# Designing a minibinder against a Patulibacter thermonuclease family protein

A tryptophan near the target's N-terminus offers a binder a broad aromatic surface, followed by a helix rich in leucine, isoleucine and alanine. The target is a thermonuclease family protein from Patulibacter, and the binder is a helical miniprotein of 93 residues. All structures and effects here come from comparing computed models, and none is measured.

Target sequence: MPFATTRTPWVQALACTIVALAVNGCGTGTSGTGGGAPPGGAGADGAPVRDGGRVTRVVDGDTVHVRIRGGGDETVRLALVDAPESSTTRYGRTECGGVEATTFLRRLVDGREVALRRPGGEDRDRFGRTVAELMADGRSVDEQVVAAGWAKPFRVPSTAGGSAANRRIRTAADDARTDRVGVWRLCGGFERR

Starting binder: GLSPEEILKEKMKEAFDLLIEFMRLYKEGKLSKESQDAYTEFLQYLMKDMHANFGDSERFKKFKALFLKILIAFDNGEKIAEEDIKEMKKLYN

The predicted pose of the binder on its target:
């Protein structure tokens, strides 16, 4: 080799960010757009799925932005999961596993087509976010996140109309805890707020 | 609540722990391109957030310099100096 390999792309991106914060002049690279698979809009348990779109951004381990087909952008809160907090907010700290949960969800859905399964039709939470279970390729994203140990079940009542989904979520959570994956391995369990 | 200094220390620790994990997984060949992009994007966010809130802090300025030094060493194929790791930890412990 007549010359050493130059820079690792992600190292260069980070170094440019740090230099740009000190001085102007390091170009911010355009973020790559995620490749998209065709829509796979059916819910795992056969529930009617009437809307969906492309995930345009993963905000944290249980929140995404979706460009709805024939509509605008929506902020979607994953209905069945509670991921560790990944940013410093008015609460003053990040929870153990929050960044990893965000990274896992991003890897799983960013740039991909998803269907929204809304528990009460057009439910929104107190912050105006759409509350829905995400479905991709006929599988629940919420369940996959819990099964990997990156979120716990969120207010999943045993009597909810999606009782099959509730059972799968609770089973996935129990298995993740027993197998010590995700937050269970990294942190010993989820933090209490 | 946490003081501003404690908040900064917590953010610096989070960012450095993430960088160490990223470097380890990358060297082990365990990261897809998508995962590499995710780690990169989040580290960029953390650095920008700390800069916006603590950019005038001498502690943060030292953190940035060490973070960059470590990145350059990694890019050159060098082992990260144990002294640089110790100095980084002094900034947030």
């Amino acid at each position: 080799m007549p010359f050493a390999t130059t820079r690792t792309p992600w190292v260069q991106a980070l170094a440019c960010t740090i230099v740009a914060l000190a001085v102007n002049g390091c170009g911010t690279g355009t973020s790559g757009t995620g490749g998209g698979a065709p829509p796979g809009g059916a819910g795992a348990d056969g529930a009617p799925v009437r809307d969906g779109g492309r995930v345009t951004r993963v905000v944290d381990g249980d929140t995404v932005h979706v460009r709805i087909r024939g509509g605008g952008d929506e902020t979607v809160r994953l209905a069945l999961v509670d991921a560790p907090e990944s940013s410093t907010t008015r609460y003053g700290r990040t929870e153990c596993g929050g960044v990893e949960a965000t990274t896992f969800l991003r890897r799983l859905v960013d740039g991909r087509e998803v269907a929204l399964r809304r528990p009460g039709g057009e439910d929104r939470d107190r912050f105006g976010r759409t509350v829905a279970e995400l479905m991709a390729d006929g599988r629940s994203v919420d369940e996959q996140v819990v099964a990997a140990g990156w979120a716990k079940p969120f207010r999943v009542p045993s009597t909810a109309g999606g009782s099959a989904a509730n059972r799968r979520i609770r089973t996935a959570a129990d298995d993740a805890r027993t197998d010590r994956v995700g937050v269970w391995r990294l942190c010993g369990g989820f933090e209490r707020r | 609540g946490l003081s501003p200094e404690e908040i900064l220390k917590e953010k610096m620790k989070e960012a450095f722990d993430l960088l160490i994990e990223f470097m380890r997984l990358y060297k082990e060949g365990k990261l897809s391109k998508e995962s590499q992009d995710a780690y990169t994007e989040f580290l960029q966010y953390l650095m920008k957030d700390m800069h916006a809130n603590f950019g005038d802090s001498e502690r943060f300025k030292k953190f940035k310099a060490l973070f960059l030094k470590i990145l350059i060493a990694f890019d050159n194929g060098e082992k990260i100096a144990e002294e640089d790791i110790k100095e980084m930890k002094k900034l947030y412990n």

At the start, binder F22, M23, Y26, T40 and F74 surround that tryptophan, target W10. Binder L43, M47, F67, L68 and L71 continue along the same target helix, while Q44 and D75 add hydrogen bonds. Each design is built on, and compared with, the best so far, called the baseline. Substitutions always refer to the binder.

## 1. F22K and E41Y

F22K and E41Y together are expected to reduce affinity. In the baseline, F22 in helix 1 lies against target W10, while E41 in helix 2 has no stable partner. The variant cannot be placed reliably, so its contacts are unknown. Trading an aromatic ring for a charge beside the tryptophan is a plausible cause, but E41Y may contribute. Neither is kept.

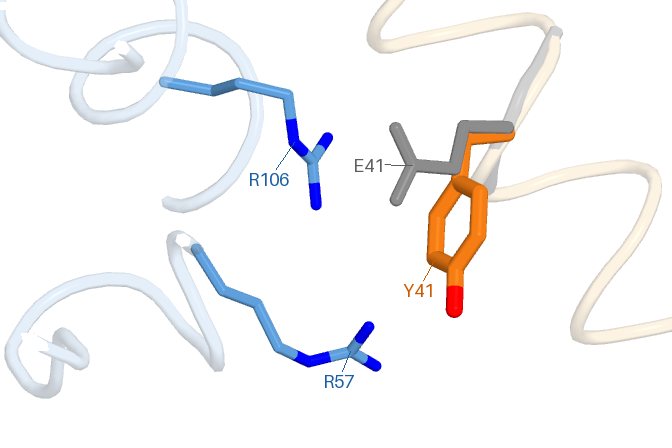
E41Y is overlaid on the earlier pose near target R57 and R106, with the old side chain gray, the new one orange and target residues blue. Only one of the repeated predictions is pictured each time, with dashes for its possible hydrogen bonds; only those that persist from model to model count as bonds in the text.

## 2. K11R

With K11R, predicted affinity is essentially unchanged. The binder settles somewhat differently, but neither lysine nor arginine at this helix 1 position holds a lasting contact with the target. The baseline stays.

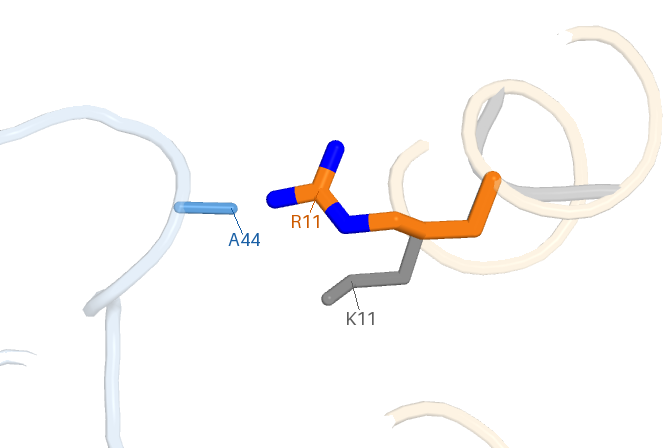
K11R is shown near target A44, with the old binder overlaid on the new pose.

## 3. L68M

L68M leaves predicted affinity about level. Leucine in helix 3 rests on target A15, and the more flexible methionine also reaches target I18 as the binder moves. Either hydrophobic side chain appears to suit this spot, and leucine is retained.

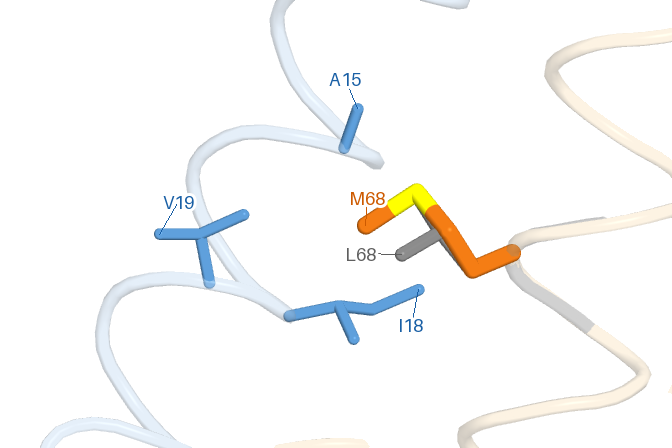
L68M is shown with target A15, I18 and V19, with the old binder overlaid on the new pose.

## 4. K11R, A38I, K64M and I85L

The combination of K11R, A38I, K64M and I85L is expected to enhance affinity. In helix 2, A38 had no stable contact, whereas isoleucine meets target E100 and T103. The binder repositions, and its Y39 reaches target V99, extending the interface onto a second target helix.

M64 in helix 3 keeps the lysine's contact with target I18, without a charge beside that hydrophobic residue. R11 comes near the like-charged target R57, and position 85 in helix 4 stays out of the interface. No single substitution can take the credit, and all four enter the baseline.

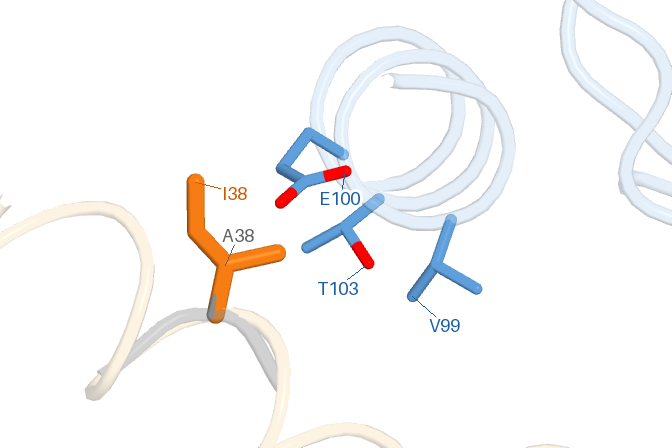
A38I is shown with target V99, E100 and T103, with the old binder overlaid on the new pose.

## 5. F22K and L43V

Pairing F22K with L43V makes predicted affinity fall sharply. K22 still touches target W10, and V43 in helix 2 still touches target L14, but the binder shifts and its M47 loses L14. Lysine lacks the flat ring and valine is shorter than leucine, so both probably cover these nonpolar residues less well. Their effects cannot be separated, and both are dropped.

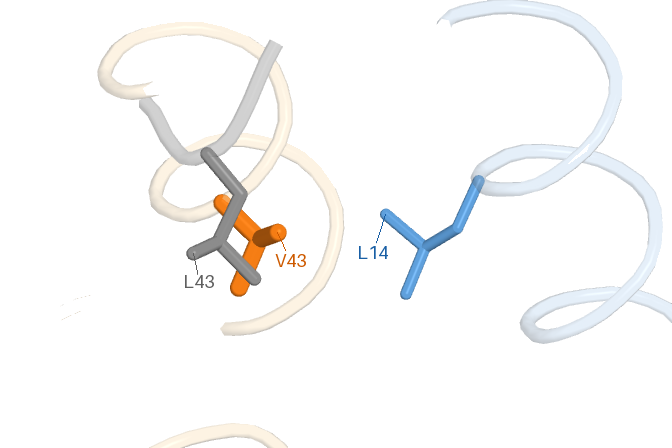
L43V is shown beside target L14.

## 6. D17Y and L46K

Predicted affinity rises with D17Y and L46K. In helix 1, D17 only grazed target T88, whereas tyrosine lies against both T88 and T89 of that loop. Nearby, binder E14 gains contact with target T89, and binder E21 forms a hydrogen bond to target T94.

Position 46 in helix 2 has no stable contact before or after. The larger ring against the loop is the more visible explanation, although it is not tested alone. Both substitutions are carried forward.

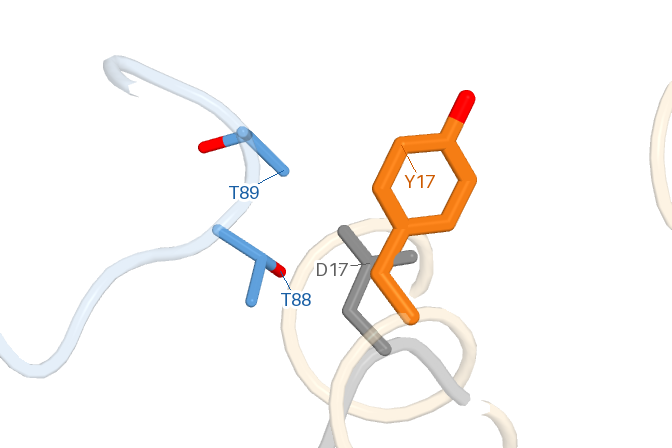
D17Y is shown with target T88 and T89.

## 7. I38E

I38E is expected to reduce affinity. Isoleucine sat against target V99, E100 and T103, while glutamate leaves that patch and only brushes target F154 and V156. The displaced binder also loses contacts with target R57 and T89. Repulsion from target E100 may be responsible, and the baseline keeps isoleucine.

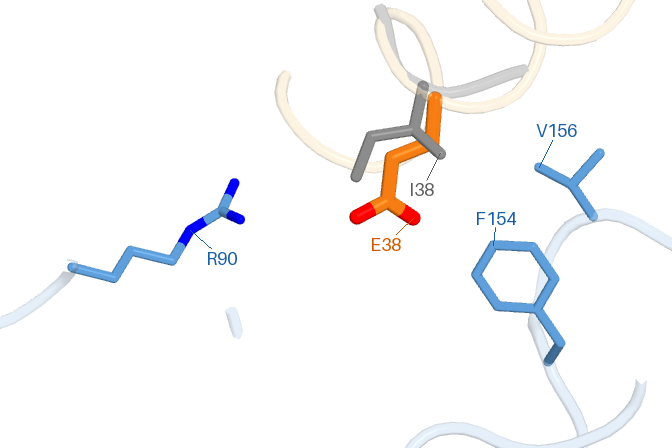
I38E is shown with target R90, F154 and V156, with the old binder overlaid on the new pose.

## 8. I38A

I38A restores the starting residue, and predicted affinity rises. Alanine still touches target E100, and its backbone now forms a hydrogen bond with target T103. Binder E41 also gains contact with T103, which suggests that a small side chain lets the two helices sit closer.

Alanine had no stable contact here in the starting design, so its value seems to depend on the arrangement reached since. This design becomes the baseline.

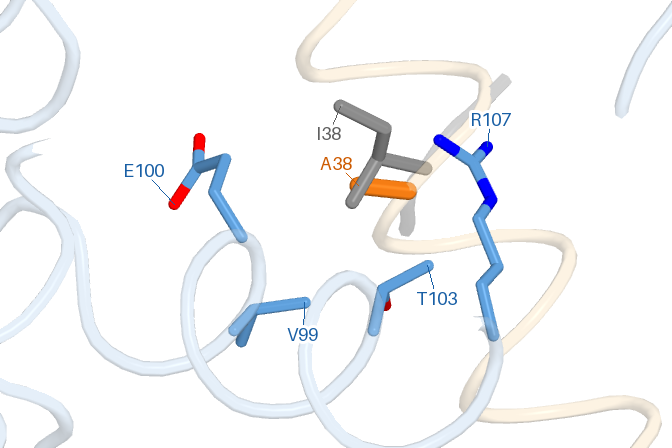
I38A is shown with target V99, E100, T103 and R107.

## 9. A38F and Q44N

A38F with Q44N brings a large fall in predicted affinity. Phenylalanine loses alanine's contacts with target E100 and T103, and the binder moves, giving up contacts with target R57 and T89. In helix 2, N44 preserves glutamine's hydrogen bond to target T17. Crowding at position 38 is therefore the likelier cause, though it is not isolated. Both are discarded.

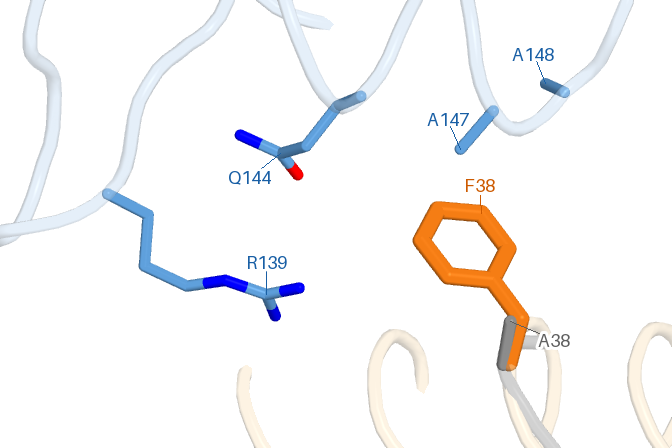
A38F is shown with target R139, Q144, A147 and A148, with the old binder overlaid on the new pose.

## 10. E21K

E21K makes little difference to predicted affinity. Glutamate in helix 1 hydrogen-bonds to both the side chain and the backbone of target T94. Lysine loses the backbone bond but keeps the other and still lies against the threonine. Reach and a polar tip appear to matter more than the sign of the charge. E21 remains in the baseline.

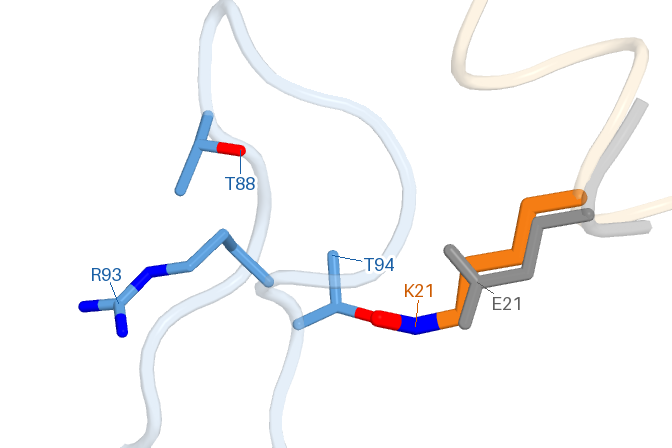
E21K is shown with target T88, R93 and T94.

## 11. K13N, L18F, E21Q and D49Q

With K13N, L18F, E21Q and D49Q, predicted affinity falls. The binder docks in a different way. In helix 1, position 13 moves from the edge of target T89 to a hydrogen bond with the backbone of target F127. Position 18 trades glancing contacts with target T88, T94 and V99 for R77, V131, F154 and V156.

Q21 bonds to target D123 instead of T94, and Q49 in helix 2 loses the aspartate's salt bridge to target R57. The new contacts apparently do not make up for the old ones, but the trigger for the move is unclear. None of the four is kept.

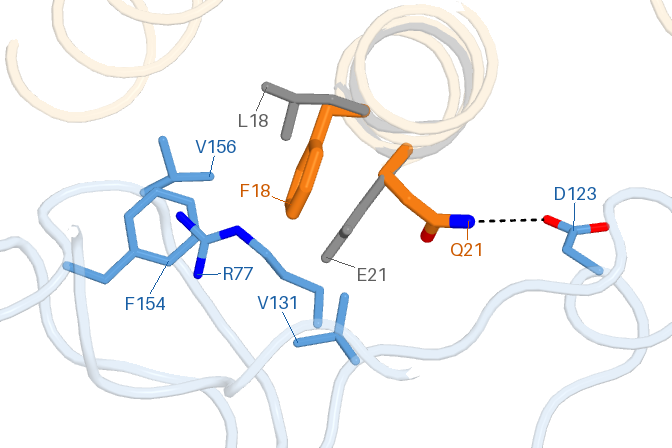
L18F and E21Q are shown with target R77, D123, V131, F154 and V156, with the old binder overlaid on the new pose.

## 12. E21M, F22Y, Y26W and L43K

Together, E21M, F22Y, Y26W and L43K are expected to reduce affinity greatly. No dependable model of the complex emerges, so only the old contacts offer clues. Methionine removes the polar tip that bonds to target T94, and lysine puts a charge where leucine met target L14. F22Y and Y26W, both in helix 1, enlarge the rings beside target W10. Any of these could be at fault, and the baseline stands.

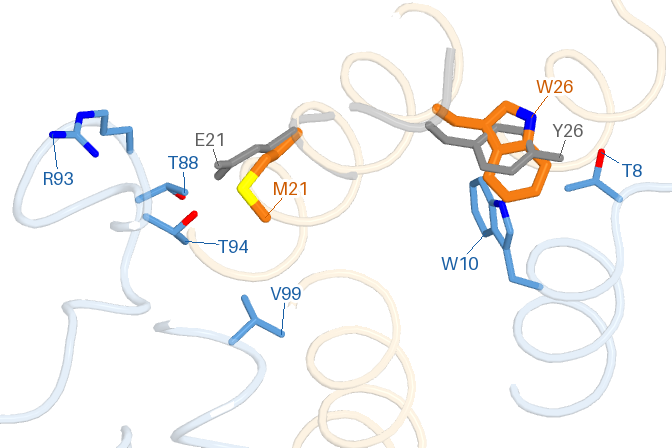
Y26W and E21M are overlaid on the earlier pose with target T8, W10, T88, R93, T94 and V99.

## 13. E21D

Predicted affinity falls steeply with E21D alone. Aspartate keeps the charge but is one carbon shorter, and it makes no stable contact with the target. The binder shifts, also losing the salt bridge from its E41 to target R106 and the hydrogen bond from its Y45 to the backbone of target V58. Since the long lysine is tolerated, the likely problem is failure to reach target T94. Glutamate stays.

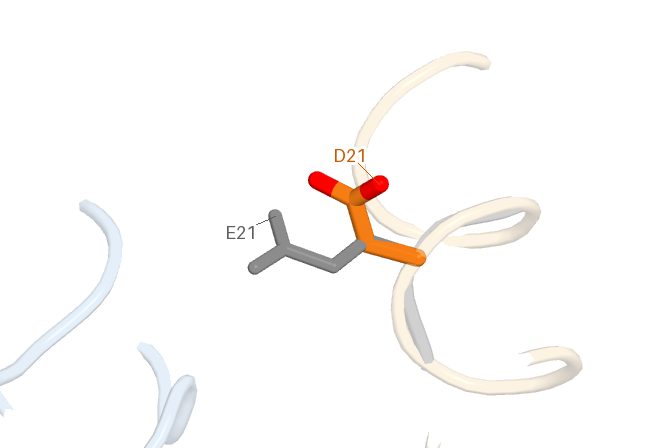
E21D is shown with the old binder overlaid on the new pose and no target residue near enough to draw.

## 14. A38N and L68R

A38N and L68R are expected to reduce affinity substantially. N38 still touches target E100 but loses the backbone hydrogen bond to target T103. R68 leaves target A15 for I18 and V19, bringing a charge to a hydrophobic surface. Elsewhere, binder Y45 loses its hydrogen bond to target D110. Extra bulk at 38 and charge at 68 are both plausible costs, and neither substitution is retained.

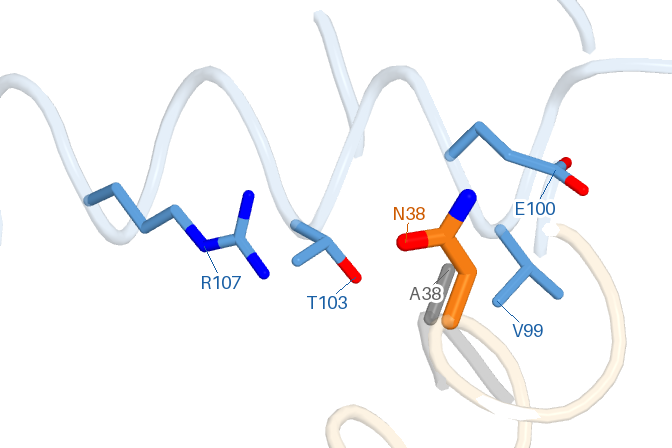
A38N is shown with target V99, E100, T103 and R107.

## 15. G1S

G1S is expected to enhance affinity. Neither glycine nor serine at the binder's N-terminus has a stable contact with the target, and the only other change is that binder M64 loses target I18. The contacts do not explain the gain. Serine joins the baseline.

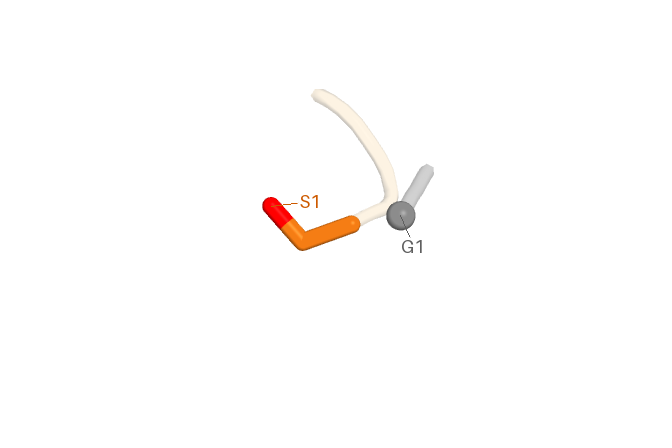
G1S is shown with no target residue near enough to draw.

## 16. R11S, Y17F, Y45F and I72L

R11S, Y17F, Y45F and I72L lead to a large fall in predicted affinity. In the baseline, Y45 in helix 2 lies against target V58, R106 and D110, and hydrogen-bonds to D110 and the V58 backbone. Phenylalanine lacks the hydroxyl and keeps none of these contacts.

As the binder moves, position 17 also loses target T88 and T89, and position 11 loses target R57. L72 in helix 3, previously without a partner, only skims target T6. The missing Y45 hydroxyl is a reasonable suspect, but the four are not separated and all are dropped.

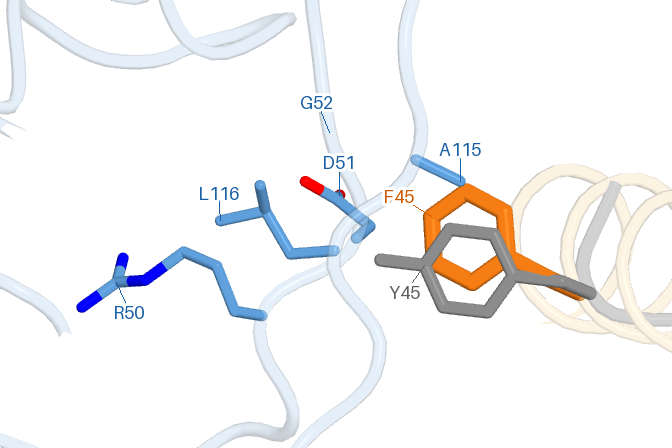
Y45F is shown with target R50, D51, G52, A115 and L116, with the old binder overlaid on the new pose.

## 17. F42V and Y92F

Predicted affinity holds roughly steady with F42V and Y92F. Valine in helix 2 touches target V99 and T102 as phenylalanine did, so a smaller hydrophobic residue seems sufficient. Position 92 in helix 4 stays outside the interface. Some helix 1 contacts with target T88 and T89 lapse, while binder M64 regains target I18. The baseline is unchanged.

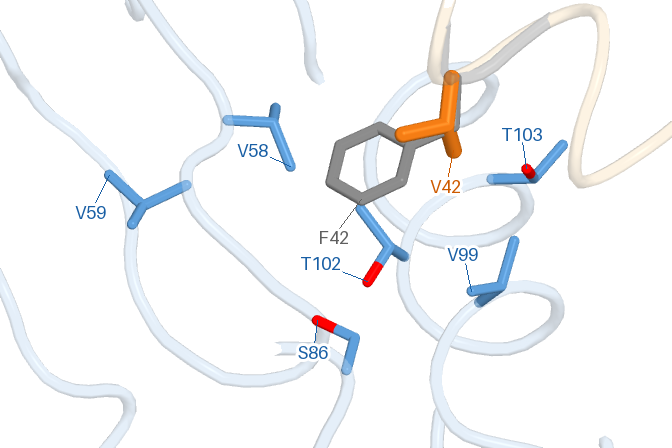
F42V is shown with target V58, V59, S86, V99, T102 and T103.

## The best design

Design 15 is the best overall, with a confidently modelled interface and predicted affinity far above the start. It carries G1S, K11R, D17Y, L46K, K64M and I85L, with position 38 back at alanine.

Final binder: SLSPEEILKERMKEAFYLLIEFMRLYKEGKLSKESQDAYTEFLQYKMKDMHANFGDSERFKKFMALFLKILIAFDNGEKIAEEDLKEMKKLYN

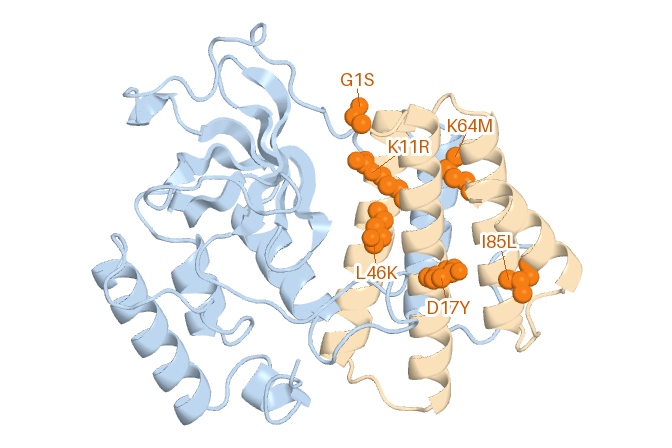
The final complex is shown with the target pale blue, the binder pale orange and side chains that differ from the start as orange spheres.

## What the predictions favor

Along the target's N-terminal helix, the predictions favor a continuous hydrophobic face. Binder F22, Y26 and F74 surround target W10, while L43, M47, F67, L68 and L71 cover target V11, L14, A15 and I18. Methionine also serves at 68. Designs with a positive charge at 22, 43 or 68 all fare worse, though each carries other substitutions.

At the target loop from T88 to T94, the models favor tyrosine at binder position 17 and a long, polar side chain at 21. Glutamate or lysine works there, while the shorter aspartate is best avoided.

Against target E100 and T103, alanine is preferred at binder position 38. Isoleucine does less well, and designs with glutamate, asparagine or phenylalanine lose predicted affinity. Position 42 appears to accept either phenylalanine or valine.

The modelled polar contacts of binder helix 2 are also worth preserving, although none is tested alone. E41 pairs with target R106 and R107, D49 pairs with target R57, and Y45 hydrogen-bonds to target D110 and the backbone of V58.